The binder, a nanobody, covers the C-terminal helix of a bacterial four helix bundle protein, along with residues near the N-terminus and around a neighboring loop. This surface mixes small and hydrophobic side chains with lysines and arginines. All structures and binding outcomes here are computed, not measured.

Target: MLKNYRELKVWQKSYKLCLDIYHATEGFPKEERYGLSQQIRRAAVSVPSNIAEGYGRRTTQQYIHALYLAYGSLCELETQLMLCHDLKYLESIKHKNLHMSLKETERMLKAPIKSLEALEKSRSS

Starting nanobody: QVQLQESGGGLVQAGGSLRLSCAASGSISSFDVVGWYRQAPGKLRELVAAILDDRILEYADSVKGRFTISRDNAKNTVYLQMNSLKAEDTAVYYCNAKGLVDDEVHSYWGQGTQVTVSS

Structure prediction before any mutation:
């Protein structure tokens, strides 16, 4: 193993976002327990999970792939968060705070992806 | 905006050690890939080692077990510890940083530092 993925800022941010999603969805209608509540929590869990998995991979290409999977889950989460707001399951202030945390996580994930891709591109030339 | 300055090169006997430093005048983000490259006379520039934050990404096969890349974020500096040096390690060593700035990837090079390994 390399060092600990828990020291990665992007992992820490995504983990916190995941906890916030779980807390925010506790008050959702019971008919959504196995619907939107379950789906949004699954997407939220996938973000830090894929970051941690990629950190443990041997190659840079495998790391990039895992980070892109995390990025895809974050996009899914963003879509579902918008639905929660439009369906009035979330107060506007809670939605705004979650959205801000999500966008911060997105920036922190996009940057290393692009830096790693630049390294890989320079090797193939 | 980032300016890189290598130091620590010089003349050393085979079997010896050197530690190269790459200091940045601007910010090197933990999201930036920093690499050491080298170019010997008449050869193409080659990647020697690369690091992202605390994750070592790569070592060239010719230096594995002898060279170590490391990063000190507090000092905004990346190091290359070179042990068991050989004549074929003689080259100009360059520091490179790749990072995302305003949604564009930028690549910055230092001026290089000469390493000469004598028999």
């Amino acid at each position: 193993m390399l060092k600990n993925y828990r020291e990665l800022k992007v992992w820490q941010k995504s983990y916190k976002l995941c906890l916030d999603i779980y807390h925010a969805t506790e008050g959702f209608p019971k008919e959504e327990r196995y619907g939107l509540s379950q789906q949004i929590r699954r997407a939220a869990v996938s973000v830090p999970s894929n970051i941690a998995e990629g950190y443990g991979r041997r190659t840079t290409q495998q790391y990039i792939h895992a980070l892109y999977l995390a990025y895809g889950s974050l996009c899914e989460l963003e879509t579902q968060l918008m639905l929660c707001h439009d369906l009035k399951y979330l107060e506007s202030i809670k939605h705004k705070n979650l959205h801000m945390s999500l966008k911060e996580t997105e920036r922190m994930l996009k940057a290393p992806i692009k830096s790693l891709e630049a390294l890989e591109k320079s090797r193939s030339s | 905006q980032v300016q890189l300055q290598e130091s620590g090169g010089g003349l050393v006997q085979a079997g010896g050690s050197l530690r190269l430093s790459c200091a940045a005048s601007g910010s090197i983000s933990s999201f930036d890939v920093v690499g050491w490259y080298r170019q010997a006379p008449g050869k193409l520039r080659e990647l020697v080692a690369a690091i992202l934050d605390d994750r070592i990404l790569e070592y060239a096969d010719s230096v594995k077990g002898r060279f170590t890349i490391s990063r000190d974020n507090a000092k905004n500096t990346v190091y290359l510890q070179m042990n068991s040096l050989k004549a074929e390690d003689t080259a100009v060593y360059y520091c490179n940083a790749k990072g995302l700035v305003d949604d564009e990837v930028h690549s910055y090079w230092g001026q290089g530092t000469q390493v000469t390994v004598s028999s």

Numbering runs sequentially along each chain, with no antibody scheme, and every edit is in the binder. At the start, CDR1 and CDR3 lie along the target's helix between M108 and L119. CDR2 spans from the target's K3 and Y55 to its R123.

The first mutant is D54->N, in CDR2, and its predicted effect is favorable for binding. The aspartate hydrogen bonds to the target's Y55 but sits near the like charge of its E7. Asparagine keeps a Y55 bond and adds bonds to the target's E7 and N4 backbone. The gain probably comes from replacing a repelled carboxylate with a neutral hydrogen bond donor of similar size. This becomes the best design so far.

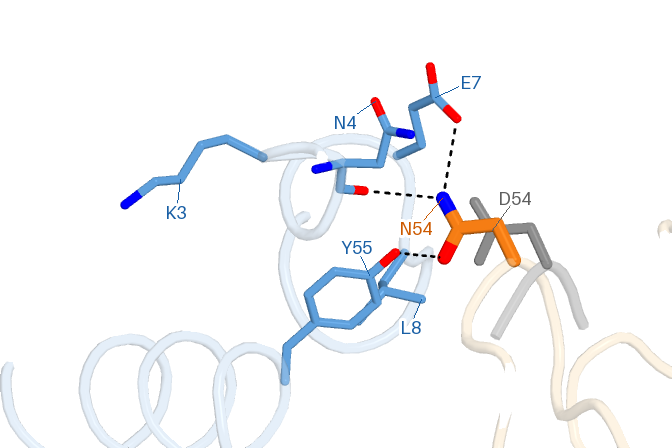
D54->N, with the old side chain in gray, the new one in orange, and target residues K3, N4, E7, L8 and Y55 in blue. The close-ups each come from a single predicted structure, whose polar contacts are dashed; the text goes by what most predictions agree on, which may be fewer bonds.

In the S30->A mutant, the binder's predicted hold on the target is about the same. This CDR1 serine only grazes the target's K9, and alanine makes no lasting contact, so the hydroxyl seems to contribute little. The edit is not kept.

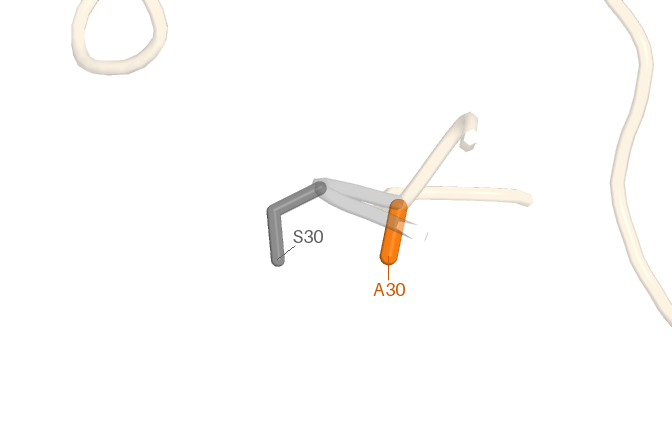
S30->A, with the old binder laid onto the new pose and no target residue near enough to draw.

D53->A comes out as a large predicted setback. The CDR2 aspartate rests against the target's L8, and with alanine the binder has no reliable modelled placement. That contact hardly explains so large a loss, though the aspartate may also help shape its loop. D53 stays.

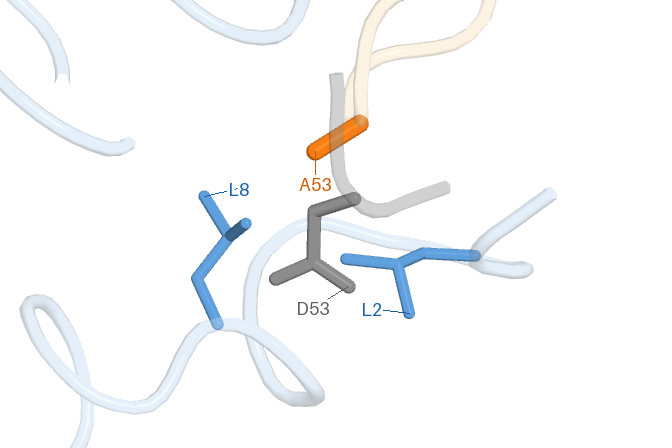
D53->A, shown with the target's L2 and L8.

The binder with V105->F is predicted to be a much weaker hit than the best design so far. In CDR3, valine fits against the target's K114 and A118, while phenylalanine meets S115 and A118. Binder D103 also loses its salt bridge to the target's K110, and binder K98 leaves the target's L119. The ring may be too bulky to let the loop settle, and it is dropped.

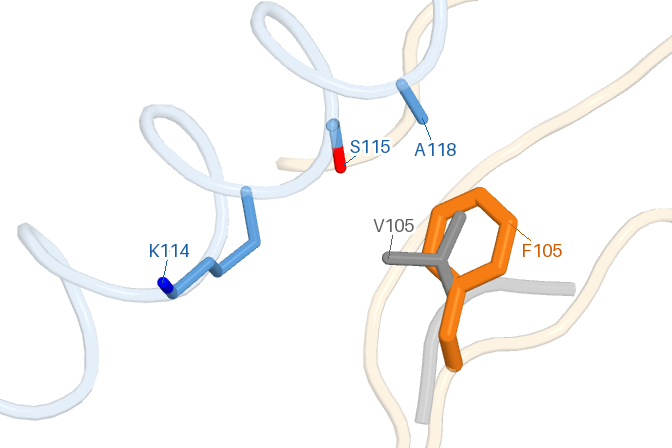
V105->F, shown with the target's K114, S115 and A118.

The next mutant pairs N54->L with L100->S, and the predicted effect is unfavorable for binding. Leucine at 54 touches the target's E7 but cannot replace the amide's hydrogen bonds. In CDR3, L100 covers the target's K110, A111 and K114, whereas serine reaches only K114, which binder V105 no longer touches. Either edit could account for the loss, and neither is kept.

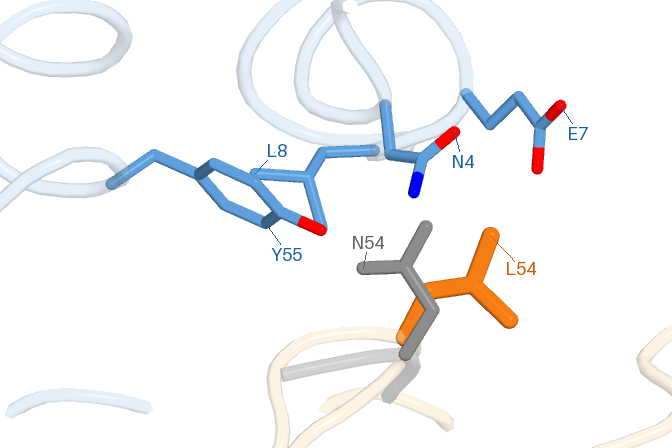
N54->L, shown with the target's N4, E7, L8 and Y55.

With N54->G and H106->D together, the binder's modelled hold is far weaker. No dependable pose emerges. Glycine removes the amide that bonds to the target's N4, E7 and Y55, and may loosen CDR2. H106, in CDR3, has no lasting target contact, but a new charge there could still matter. Both edits are discarded.

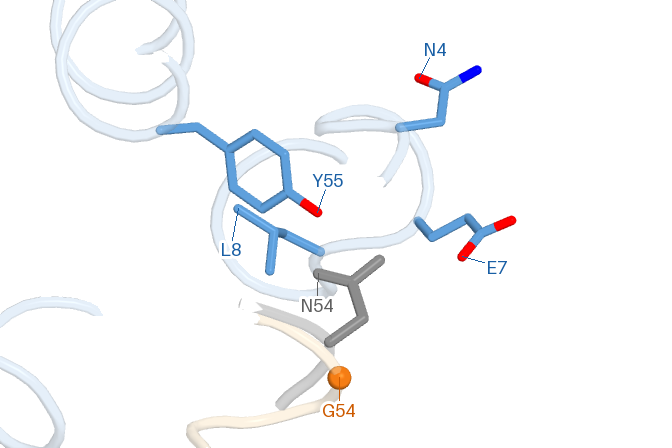
N54->G, shown with the target's N4, E7, L8 and Y55.

R55->L with V105->I amounts to a large predicted setback. The binder's R55, in CDR2, hydrogen bonds to the backbone of the target's Y55 and R57 and lies against its Y55 and Y63 rings. Leucine cannot donate those bonds and makes no stable contact. The binder takes a different pose, with I105 against the target's M100, S101 and E104. Losing the arginine is a plausible cause, though not an isolated one, and the pair is rejected.

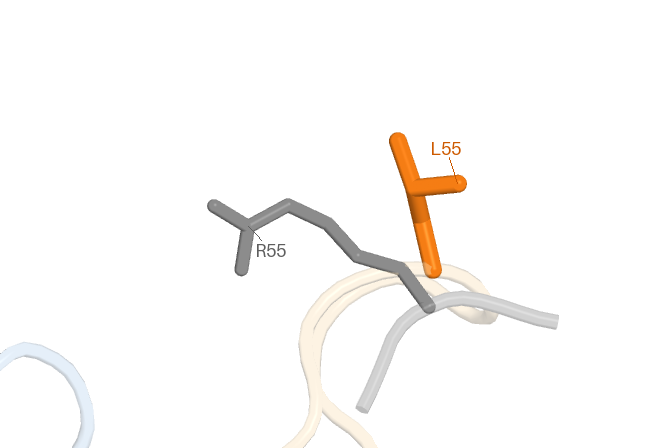
R55->L, with the old binder laid onto the new pose and no target residue near enough to draw.

A binder carrying R55->Y and L57->F, both in CDR2, is expected to be a far weaker hit than the best design so far. Its placement is uncertain, so no new contacts can be trusted. Tyrosine lacks the arginine's flexible reach and its array of hydrogen bond donors, and phenylalanine may fit poorly where leucine meets the target's L116. Neither edit stays.

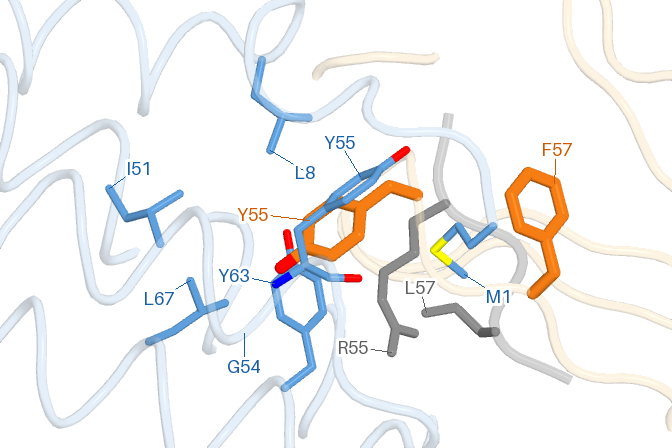
R55->Y and L57->F, laid onto the earlier design's pose, with target residues including G54, Y55 and Y63.

For D32->G with L100->Y, the computed effect on binding is favorable. CDR1 position 32 only brushes the target's S115, before and after. Tyrosine at 100 lies against the target's A111 and K114, where a flat ring suits a methyl group and a lysine's hydrocarbon stem. Binder V33 gains a backbone hydrogen bond to the target's S115, while binder F31 leaves the target's M108, A111 and P112. Glycine may let CDR1 resettle, but the credit cannot be divided. Both edits enter the best design so far.

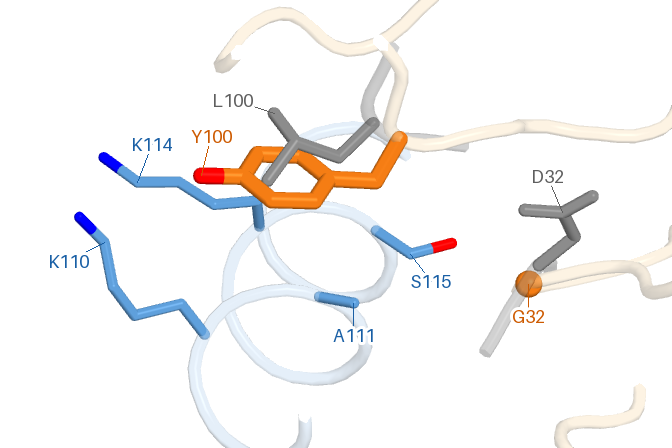
L100->Y and D32->G, shown with the target's K110, A111, K114 and S115.

In the mutant with V34->M and G99->V, the predicted hold on the target is stronger. Neither position, in CDR1 and CDR3 respectively, keeps up a contact with the target before or after, so contacts do not explain the gain. Better internal packing or a stiffer CDR3 is possible. Both edits are carried into the best design so far.

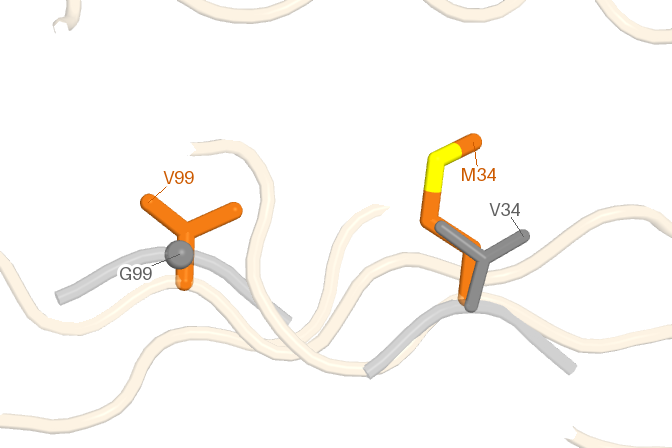
V34->M and G99->V, with no target residue near enough to draw.

G32->N with K98->Y is a predicted setback. Position 32 still only skims the target's S115. In CDR3, K98 makes a backbone hydrogen bond to that serine and lies across the target's A118 and L119. Tyrosine preserves these contacts and adds a bond to the target's S122, while binder F31 picks up the target's K9 and M108. The added contacts do not account for the decline, and the pair is set aside.

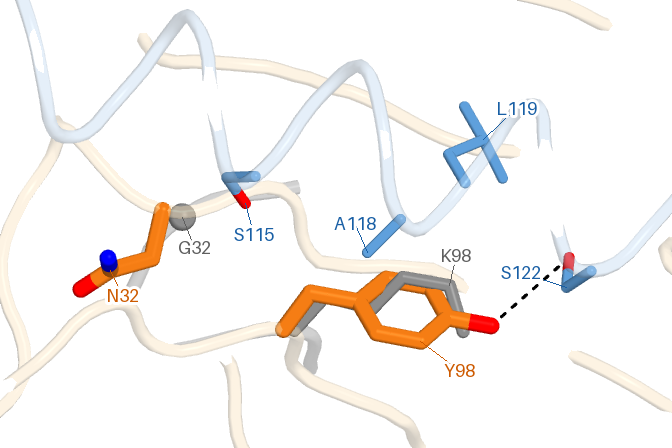
K98->Y and G32->N, shown with the target's S115, A118, L119 and S122.

The binder with K98->Y alone is also a weaker predicted hit than the best design so far. Tyrosine again reaches the target's A118, L119 and S122, but here the backbone bond to S115 is lost. Since both tyrosine mutants fall behind, with or without that bond, the slender, flexible lysine probably suits this spot better. K98 stays.

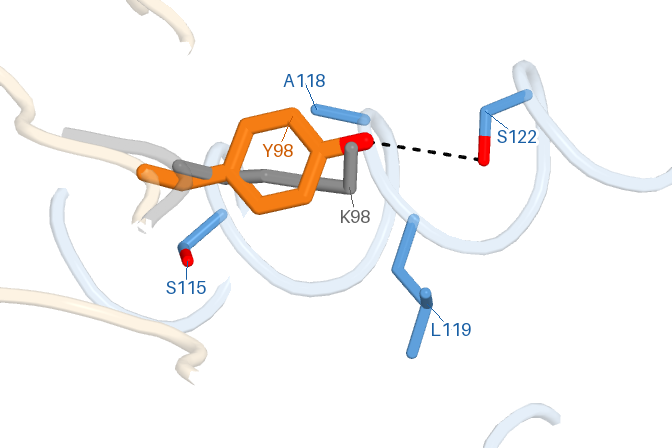
K98->Y, shown with the target's S115, A118, L119 and S122.

For L57->Y, the predicted effect is strongly unfavorable for binding. Leucine makes a hydrophobic contact with the target's L116, whereas tyrosine finds no steady partner. Binder L47 now meets the target's L119 and R123, and binder I56 meets its Y63, but binder N54 loses its bonds to the target's N4 and Y55. The larger side chain appears to displace CDR2, and the edit is dropped.

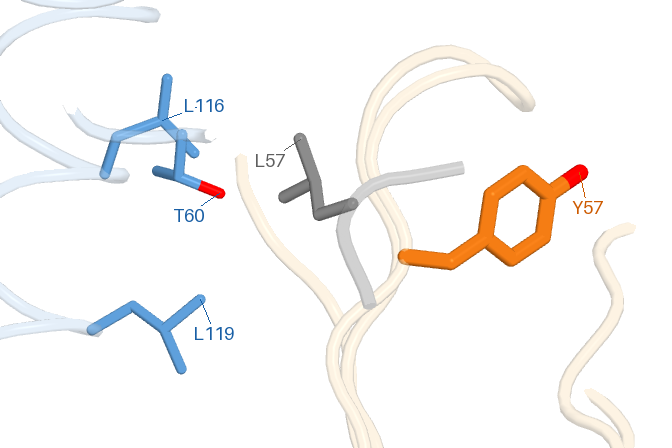
L57->Y, shown with the target's T60, L116 and L119.

In the R55->G and L57->F mutant, the binder's expected hold is much weaker. The model yields no trustworthy pose. Glycine removes the side chain that reaches the target's Y55, R57 and Y63, and a ring again replaces the leucine beside the target's L116. Either could disturb CDR2, and neither is kept.

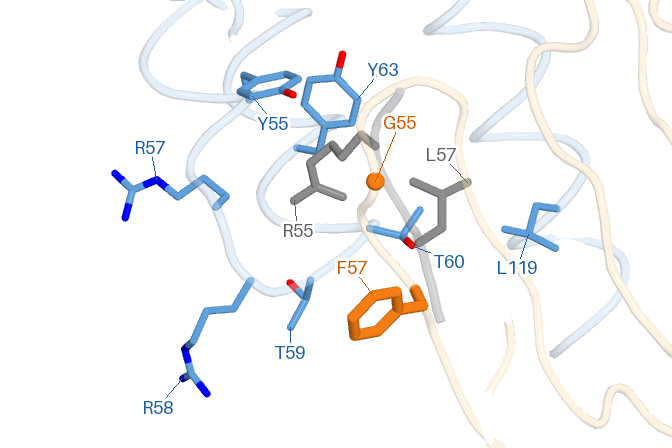
R55->G and L57->F, shown with target residues including Y55, R57, Y63 and L119.

N54->P with L57->I gives a large predicted setback. Proline touches the target's K3, L8 and Y55 but forms none of the asparagine's hydrogen bonds. Isoleucine still meets the target's L116. Elsewhere, binder D53 leaves the target's L8, and binder K98 loses its backbone bond to the target's S115. Proline may distort the loop, though isoleucine could share the blame. Both are discarded.

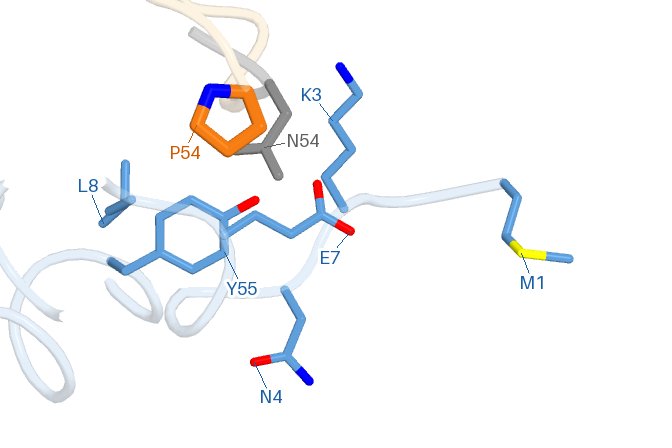
N54->P, shown with target residues including K3, N4, L8 and Y55.

The best design overall carries D32->G, V34->M, D54->N, G99->V and L100->Y. It is predicted to bind far better than the starting nanobody, and its interface is modelled with confidence.

Final nanobody: QVQLQESGGGLVQAGGSLRLSCAASGSISSFGVMGWYRQAPGKLRELVAAILDNRILEYADSVKGRFTISRDNAKNTVYLQMNSLKAEDTAVYYCNAKVYVDDEVHSYWGQGTQVTVSS

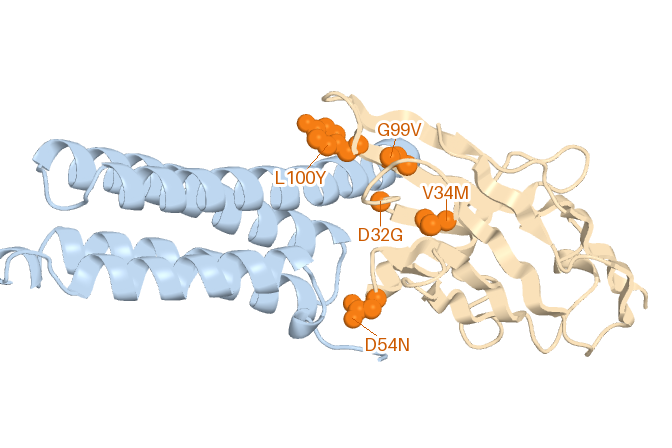
The whole final complex, with the target in pale blue, the binder in pale orange, and side chains that differ from the start as orange spheres.

Against this target, the predictions favor a polar CDR2 tip. Binder position 54 does best with a neutral amide that bonds to the target's N4 backbone and Y55. Aspartate is preferred to alanine at 53, and every mutant lacking arginine at 55 fares far worse, although each has a second edit.

Along the C-terminal helix, the predictions favor mostly compact hydrophobic contacts. Binder V33, L52 and L57 cover the target's L116, and binder V105 meets its K114 and A118. Binder V33 and K98 make backbone bonds to the target's S115, and binder E58 forms a salt bridge with its R123. Tyrosine at 100, introduced alongside glycine at 32, finally covers the target's K110, A111 and K114. The M34 and V99 pair appears to help indirectly.

The predictions argue against a negative charge at binder position 54, beside the target's E7, against removing CDR2's hydrogen bond donors, and against the aromatic rings tried at binder positions 57, 98 and 105, even where they add contacts.